# An antibody Fv against a DUF6894 protein

The surface this antibody covers has three parts: a helix bearing several glutamates, the strands beside it, and an aspartate-rich turn between those strands. Hydrophobic side chains lie where helix and strands meet. The target is a DUF6894 domain-containing protein from the Rhizobium/Agrobacterium group, possibly a single domain of it.

Target sequence: MPKFYFQLLDRDGVGATETGYEFETIEAAKAEARRVLAEMAAEGLPAAPLNMLSVELFDESRRPLAEIRLILEEIAK

Starting Fv: VH: EVQLVESGGGLVQPGGSLRLSCSASGFTFSDYKMHWVRQVPGKGLVWISFTSDDGSETAYADSVRGRFIISRDNAKNTLYLEMNNLRGEDTAVYYCARAVRGLVDWGQGTLVTVSS VL: DIQLTQSPDSLAVSLGERATINCKSSQSVLGEHGILIKLNWYQQRPGQPPRLLIHWGSTRYSGVPDRFSGSGFGTDFTLTITSLQAEDVAIYYCQQTKTFPYTFGQGTKLEIK

The predicted pose of the binder on its target:
Amino acid sequence: MPKFYFQLLDRDGVGATETGYEFETIEAAKAEARRVLAEMAAEGLPAAPLNMLSVELFDESRRPLAEIRLILEEIAK
Amino acid sequence: EVQLVESGGGLVQPGGSLRLSCSASGFTFSDYKMHWVRQVPGKGLVWISFTSDDGSETAYADSVRGRFIISRDNAKNTLYLEMNNLRGEDTAVYYCARAVRGLVDWGQGTLVTVSS
Amino acid sequence: DIQLTQSPDSLAVSLGERATINCKSSQSVLGEHGILIKLNWYQQRPGQPPRLLIHWGSTRYSGVPDRFSGSGFGTDFTLTITSLQAEDVAIYYCQQTKTFPYTFGQGTKLEIK
Repeated sequence: MPKFYFQLLDRDGVGATETGYEFETIEAAKAEARRVLAEMAAEGLPAAPLNMLSVELFDESRRPLAEIRLILEEIAK
Repeated sequence: EVQLVESGGGLVQPGGSLRLSCSASGFTFSDYKMHWVRQVPGKGLVWISFTSDDGSETAYADSVRGRFIISRDNAKNTLYLEMNNLRGEDTAVYYCARAVRGLVDWGQGTLVTVSS
Repeated sequence: DIQLTQSPDSLAVSLGERATINCKSSQSVLGEHGILIKLNWYQQRPGQPPRLLIHWGSTRYSGVPDRFSGSGFGTDFTLTITSLQAEDVAIYYCQQTKTFPYTFGQGTKLEIK
């Protein structure tokens, strides 16, 4: 099965996983990236100044494949 | 600028009670989970308790469960630790801490001494 | 409960050299989906409260110098300090936040040789 690497980002920094994770497809890896984002948000919502959490997927050659972002905006009315 | 200031520590006899307060400023207090961590002078860090951003979830270390009560008043930007039936082993510096993906801000601590 | 064991308990390292501190957990500290590493590192200088250095096993907290790095997976973790400076004299703790009760390692005292 193909391997994917995850890069996690919040306002405090970015860190990539050292270990690759096997998924049958990139779509399965993206689905897992969304679940990881939910887990990250449960730890703490996106915070200023970035207001974003993200998970970026890489292939075995460390080439970027996709980035999935969670963005928090407060719109005053 | 984030600030956490603990208060309410002091000398108490075994079996006594104390209420610690942690006054928060420089951030939106009601958005963050809060923790208490203690440290016996010269010893390591020991996690004590946690409360969720709205106070609806709590957790405790086994050594304090049933004796300590964590709470928060989001209107006053204040975290509390009610400590009952205190024992000598509860002697420590007590820190409050703001949690995001770790304990990102810590107060300076307040000393609790439980002694006859 | 998840126990964290640090090694060594203390070490002395020359200025400008590399320090390596290990943390081993009794159980996996991976999050529910096996991706997030629920392990943090703290520095406590003499007379000060602790300071967060690393979360998610390897993510450096804002304002922490590049000479601090975290690595590891599952149960075996390492904090590395390169180009050691005098202000790095401190006790270092790992912490797991996978499951309650949260736990800290026993600490590793770092001194200048």

Every structure here is modelled, and each effect on binding comes from scoring a predicted interface, not from measurement. Numbering is sequential along each chain. Antibody residues are marked VH or VL, and each step is made on and compared with the baseline, the best design so far.

## Around the target's turn

Step 1. VL Thr59, in CDR-L2, rests on target Gly13 and Val14. What does VL Thr59Ser do?

Result: Predicted affinity is essentially unchanged. The serine gives up that packing and hydrogen-bonds to the backbone of target Gly15, which may be an even trade.

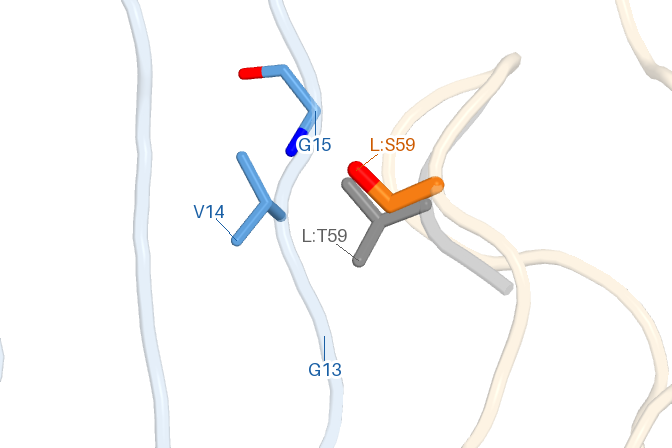
VL Thr59Ser near target Gly13, Val14 and Gly15, with the old side chain gray, the new one orange and target residues blue. In every panel, a dashed line is a polar contact in that particular model; the description keeps to bonds found in a majority of the models.

Step 2. VH Tyr32 (CDR-H1) grazes target Ala47. VH Arg101 (CDR-H3) forms a salt bridge with target Asp10 and contacts Glu43 and Gly44, while VL Leu36 (CDR-L1) lies against target Val36, Glu39 and Met40. How does VH Tyr32Met/VH Arg101Asn/VL Leu36Arg fare?

Result: It is predicted to diminish binding sharply, and no reliable complex emerges. Removing a salt bridge and putting charge on a partly hydrophobic patch are both plausible causes.

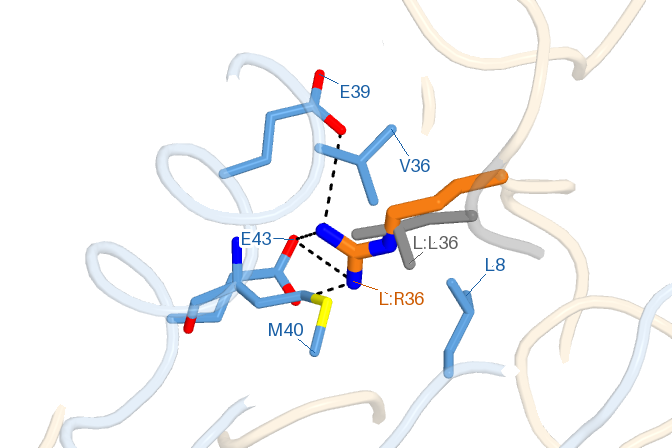
VL Leu36Arg with target Leu8, Val36, Glu39, Met40 and Glu43.

Step 3. In CDR-L2, VL Ser58 brushes target Ala16, and VL Arg60 brushes target Asp12 and Gly13. With VH Arg101 paired to target Asp10, what follows from VH Arg101Asp/VL Ser58Asp/VL Arg60Phe?

Result: Predicted affinity is far lower, and the model cannot place the antibody with confidence. Trading away two arginines and adding two aspartates probably repels this acidic surface.

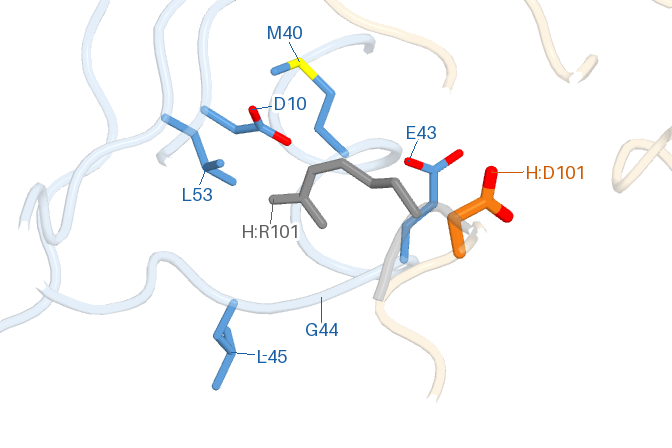
VH Arg101Asp, laid onto the baseline's pose, near target Asp10, Glu43 and Gly44.

Step 4. VL Tyr61, in CDR-L2, leans on target Asp12. What happens with VL Tyr61His?

Result: The replacement is predicted to boost binding and joins the baseline. Histidine keeps the packing and adds a hydrogen bond to Asp12, so the smaller polar ring may suit the carboxylate better. This comes despite the loss of backbone hydrogen bonds from VL Ser62 and VL Gly72.

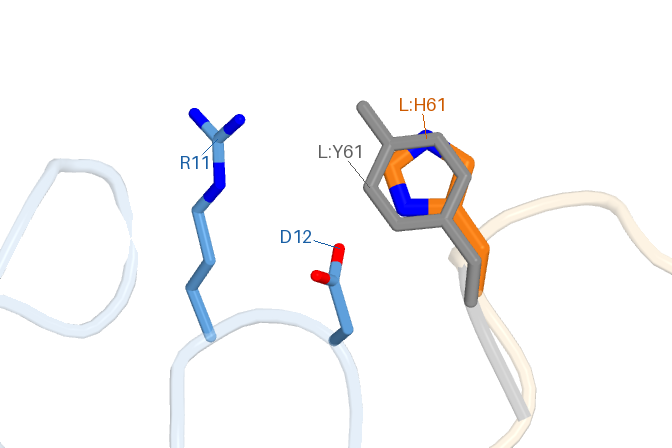
VL Tyr61His beside target Arg11 and Asp12.

Step 5. VH Lys33 (CDR-H1) hydrogen-bonds to the backbone of target Ala42. VH Arg101 and the framework residue VL His55 both engage target Asp10. What is the effect of VH Lys33Arg/VH Arg101Tyr/VL His55Tyr?

Result: The variant is far inferior by the score, with no trustworthy binding mode. Both partners of Asp10 become bulky neutral rings, which may be the trouble, though no replacement is tested alone.

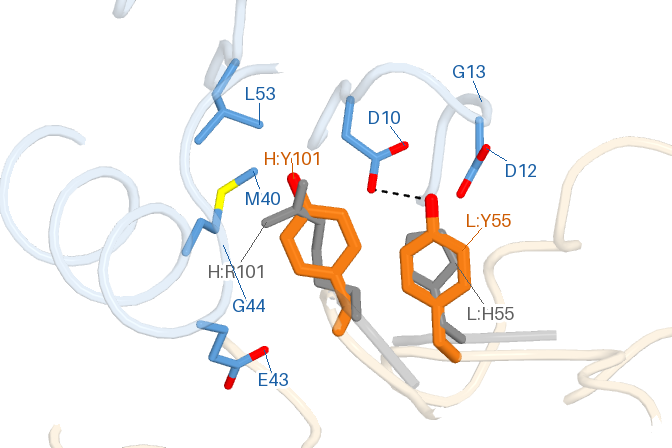
VH Arg101Tyr/VL His55Tyr near target Asp10, Asp12 and Glu43.

Step 6. VL Ser62, in CDR-L2, hydrogen-bonds to target Asp12. How does VL Ser62Tyr compare?

Result: The score hardly moves. Tyrosine still bonds to Asp12, using its backbone, which suggests that the side chain matters little here.

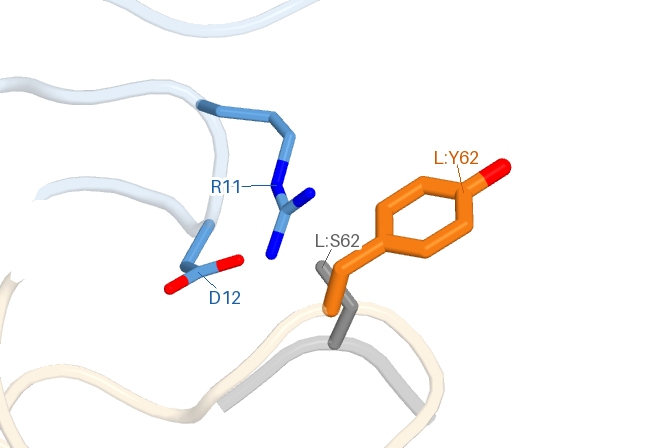
VL Ser62Tyr beside target Arg11 and Asp12.

Step 7. VL Trp56 (CDR-L2) covers target Leu8, Leu9, Asp10 and Met40 and hydrogen-bonds to Glu43. VL Leu36 touches target Glu39 and Met40, and VH Arg101 pairs with target Asp10. What comes of VH Arg101Tyr/VL Leu36Asn/VL Trp56Asn?

Result: Predicted affinity is much lower, and the docking is uncertain. Two small polar side chains probably cannot replace the hydrophobic cover over Met40, and the arginine's charge goes too.

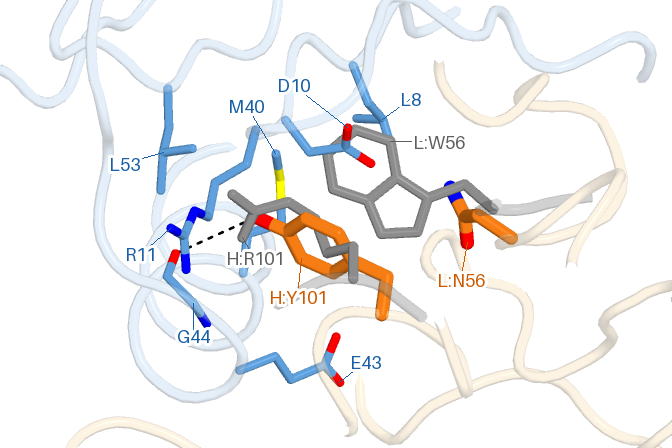
VH Arg101Tyr/VL Trp56Asn near target Leu8, Asp10, Met40 and Glu43.

## CDR-L1 and the target's helix

Step 8. VL Leu36 sits on target Glu39 and Met40, VL Ser58 skims target Gly15 and Ala16, and VL Ser62 bonds to target Asp12. What does VL Leu36Ile/VL Ser58Tyr/VL Ser62Gly do?

Result: Predicted affinity stays level. The isoleucine packs against target Val36 and Glu39, the tyrosine spreads over Leu8 and Gly15 to Thr17, and the glycine holds Asp12 backbone to backbone. The added packing may be offset by VL Glu32 losing a hydrogen bond and approaching the like-charged target Glu32.

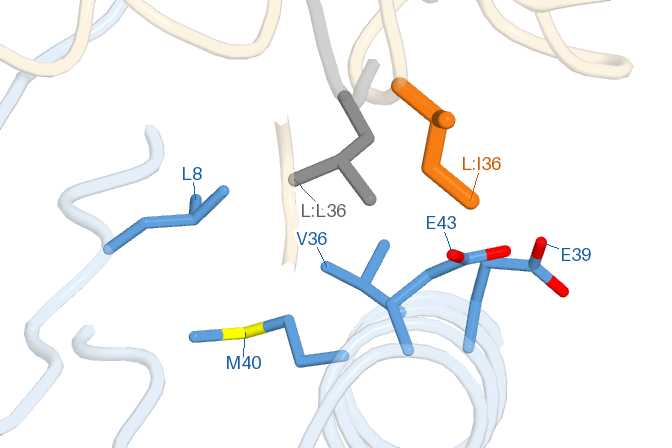
VL Leu36Ile with target Val36, Glu39 and Met40.

Step 9. In CDR-L1, VL His33 hydrogen-bonds to target Glu32 and touches Arg35, while VL Ile35 nestles among target Phe6, Tyr21 and Val36. VH Arg101 pairs with target Asp10. What about VH Arg101Ala/VL His33Phe/VL Ile35Val?

Result: The variant ties with the baseline by the score. Phenylalanine lies on target Arg35 and Glu39, valine keeps the isoleucine's partners, and alanine only grazes Asp10 and Glu43. The salt bridge is thus dispensable in this combination, so losing VH Arg101 may not by itself explain the earlier uncertain complexes.

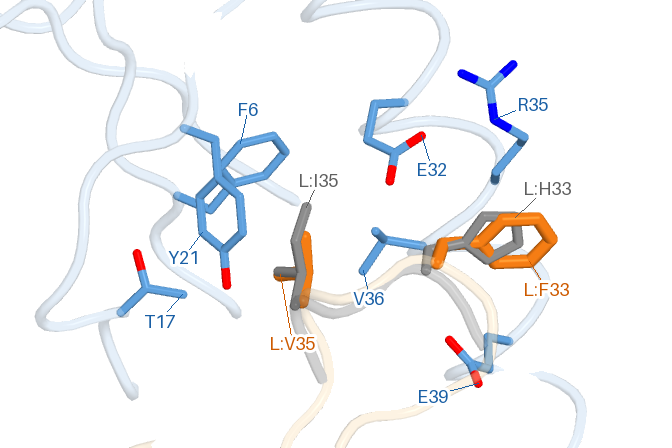
VL Ile35Val/VL His33Phe near target Phe6, Tyr21, Arg35 and Val36.

Step 10. VL Leu36 packs against target Glu39 and Met40. What happens with VL Leu36Ala alone?

Result: It is predicted to diminish binding. Alanine scarcely reaches Glu39 and leaves Met40, and VL Trp56 loses contact with target Leu9 and Asp10. Since isoleucine is tolerated in step 8, the position seems to need hydrophobic bulk.

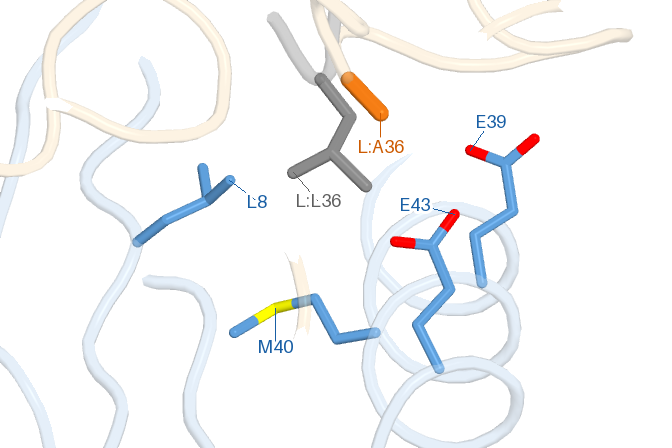
VL Leu36Ala with target Leu8, Glu39, Met40 and Glu43.

## CDR-L2, CDR-H3 and the target's strands

Step 11. VL His33 contacts target Glu32 and Arg35, VL Ser58 lies at the fringe of target Gly15 and Ala16, and VL Thr59 touches target Gly13. How does VL His33Phe/VL Ser58Leu/VL Thr59Ile fare?

Result: Predicted affinity is much higher, and all three replacements enter the baseline. Phenylalanine rests on target Arg35 and Glu39, leucine covers Gly15 and Ala16, and isoleucine fits against Leu8, Asp10, Asp12, Gly13 and Val14. Glycines leave a strand's backbone exposed, so larger nonpolar side chains can plausibly pack closely there. The gain cannot be assigned to any one replacement.

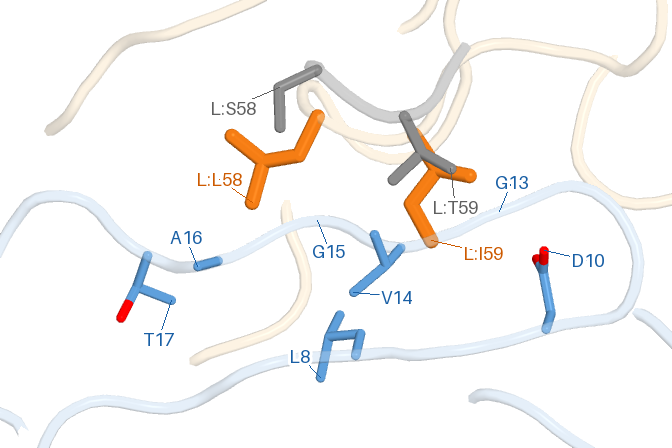
VL Thr59Ile/VL Ser58Leu along target Leu8, Asp10 and Gly13 to Thr17.

Step 12. VL Ile59 now lies between target Leu8 and the stretch from Asp10 to Val14. What does VL Ile59Arg do?

Result: It is predicted to diminish binding greatly. Arginine gains a salt bridge with target Asp10 and a hydrogen bond to the Gly13 backbone, but shifts its packing to Val14 and Gly15, away from Leu8. A close nonpolar fit appears to be worth more here than complementary charge.

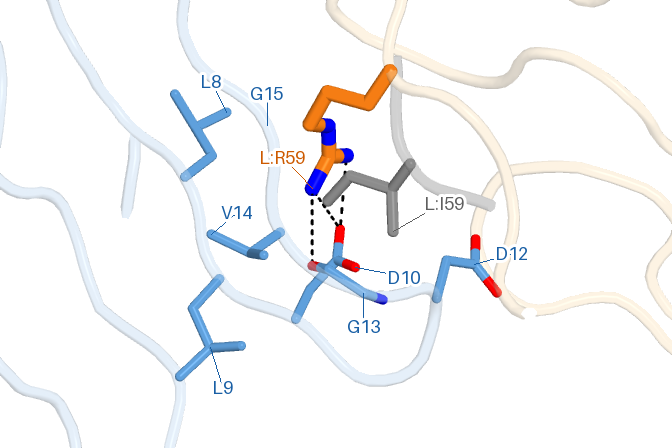
VL Ile59Arg near target Leu8, Asp10, Gly13 and Val14.

Step 13. VH Val104, in CDR-H3, makes no lasting contact with the target. What is the effect of VH Val104Pro?

Result: The variant is superior by the score and becomes the baseline. Proline also stays clear of the target, but nearby VH Arg101 gains a salt bridge with target Asp12 and packs on Asp10, while nearing the like-charged Arg11. Proline restricts the backbone and may help position the loop.

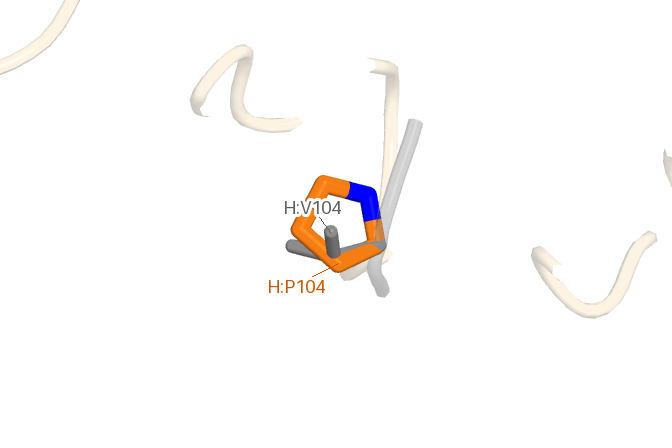
VH Val104Pro, with no target residue close enough to be drawn.

## The light chain across helix and strands

Step 14. VL Phe33 lies on target Arg35. How does VL Phe33Trp compare?

Result: Predicted affinity is about the same. Tryptophan also rests on Arg35, and its larger ring finds no further partner.

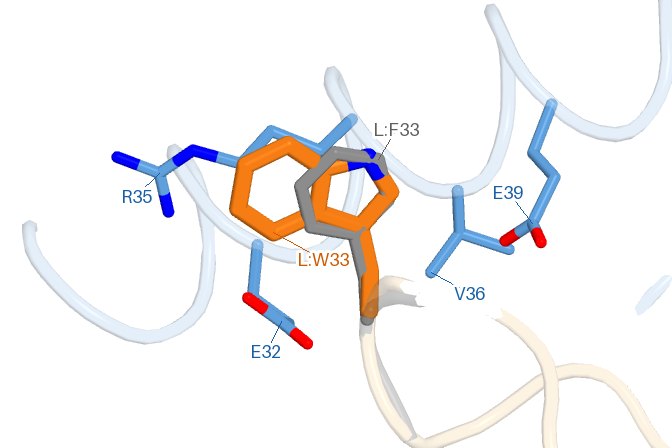
VL Phe33Trp with target Glu32, Arg35, Val36 and Glu39.

Step 15. At the same contact with target Arg35, what does VL Phe33Asp do?

Result: Predicted affinity is lower. Aspartate touches target Arg35, Val36 and Glu39 but forms no salt bridge, and it sits close to target Glu32 and Glu39. Repulsion from these flanking glutamates is the likely cost.

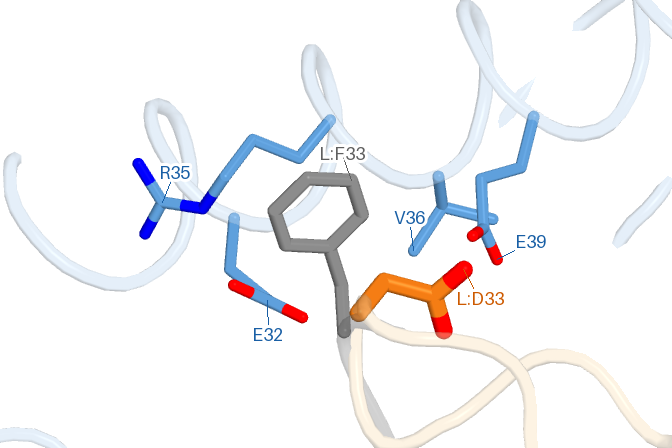
VL Phe33Asp among target Glu32, Arg35, Val36 and Glu39.

Step 16. VL His55 bonds to target Asp10 and touches Asp12, VL Ile59 packs from target Leu8 to Val14, and VL Arg60 brushes target Asp12 and Gly13. What follows from VL His55Arg/VL Ile59Val/VL Arg60Tyr?

Result: The trio is far inferior by the score. The new arginine pairs with target Asp10 and the tyrosine leans on Asp12, but valine only skims Gly13 and Val14, and VH Arg101 loses its bridge to Asp12. Lost packing at VL 59 would agree with step 12, although the other replacements may contribute.

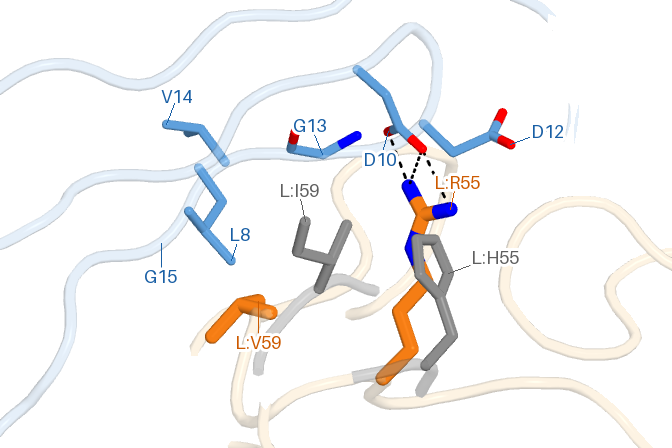
VL Ile59Val/VL His55Arg near target Leu8, Asp10, Asp12 and Gly13.

Step 17. VL Ile35 sits among target Phe6, Tyr21 and Val36. What happens with VL Ile35Tyr?

Result: Predicted affinity is far lower. Tyrosine keeps all three partners and adds target Glu32, so the local contacts do not explain the drop. Across the interface, VH Arg101 loses contacts with target Asp12, Glu43 and Gly44. Perhaps the ring is too large for a site that accepts isoleucine or valine, and displaces the antibody.

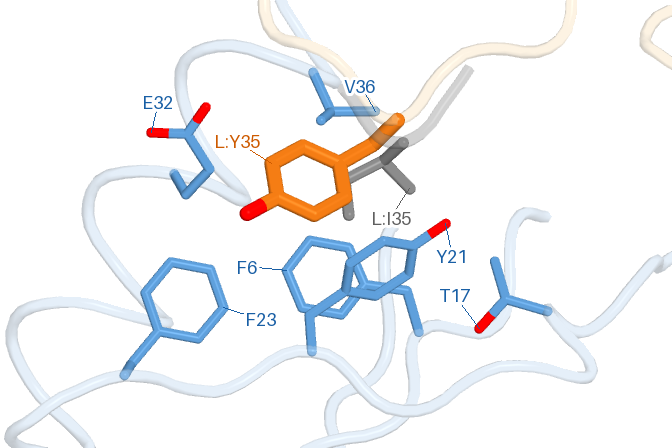
VL Ile35Tyr with target Phe6, Tyr21, Glu32 and Val36.

Step 18. VL Trp56 packs against target Met40 and Glu43 and hydrogen-bonds to the latter. What does VL Trp56Val do?

Result: It is predicted to diminish binding severely. Valine makes only faint contact with target Leu8, and VH Arg101 again loses its bridge to Asp12. Tryptophan probably suits this site because it supplies both a broad nonpolar face and a hydrogen-bond donor.

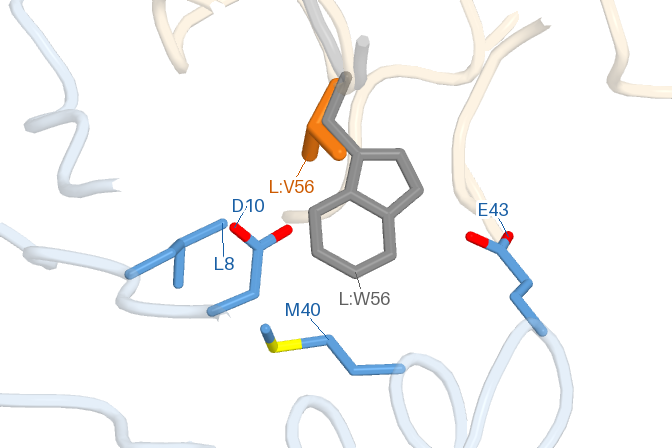
VL Trp56Val with target Leu8, Asp10, Met40 and Glu43.

## The whole interface

The best design is the baseline from step 13, carrying VH Val104Pro and VL His33Phe/Ser58Leu/Thr59Ile/Tyr61His. Its predicted affinity is far higher than that of the starting Fv, and its interface is modelled with confidence.

Final Fv: VH: EVQLVESGGGLVQPGGSLRLSCSASGFTFSDYKMHWVRQVPGKGLVWISFTSDDGSETAYADSVRGRFIISRDNAKNTLYLEMNNLRGEDTAVYYCARAVRGLPDWGQGTLVTVSS VL: DIQLTQSPDSLAVSLGERATINCKSSQSVLGEFGILIKLNWYQQRPGQPPRLLIHWGLIRHSGVPDRFSGSGFGTDFTLTITSLQAEDVAIYYCQQTKTFPYTFGQGTKLEIK

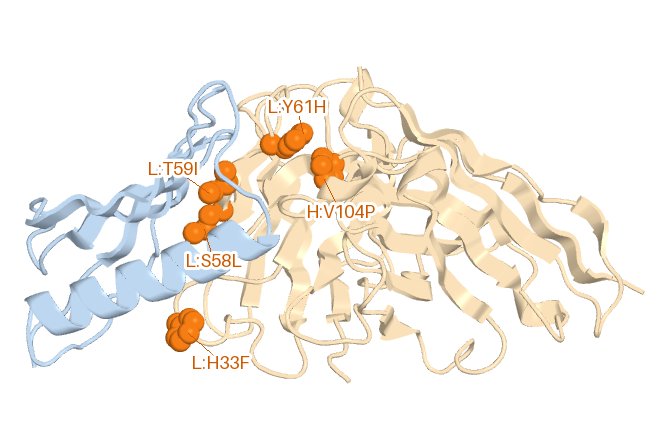
The final complex, with the target pale blue, the antibody pale orange and the side chains that differ from the start as orange spheres.

What does this target want from a binder? The predictions favor well-fitted hydrophobic side chains on the light chain: isoleucine at VL 59 against the strands, with leucine beside it at VL 58; a compact branched residue at VL 35 among target Phe6, Tyr21 and Val36; leucine-sized bulk at VL 36; and tryptophan at VL 56 over target Met40 and Glu43. At VL 33, phenylalanine and tryptophan serve equally against target Arg35.

Around this core, the favored design meets the target's acids with basic or polar groups. VL Lys38 pairs with target Glu39 and Glu43, VL His55 bonds to target Asp10, and VH Arg101 bridges target Asp10 and Asp12, apparently helped by proline at VH 104. Histidine is preferred to tyrosine at VL 61, although its bond to target Asp12 is not evident in the final model. VL 62 is permissive.

The predictions argue against adding negative charge near the helix's glutamates, shrinking VL 36 or VL 56, placing a large ring at VL 35, and trading the packing at VL 59 for a salt bridge.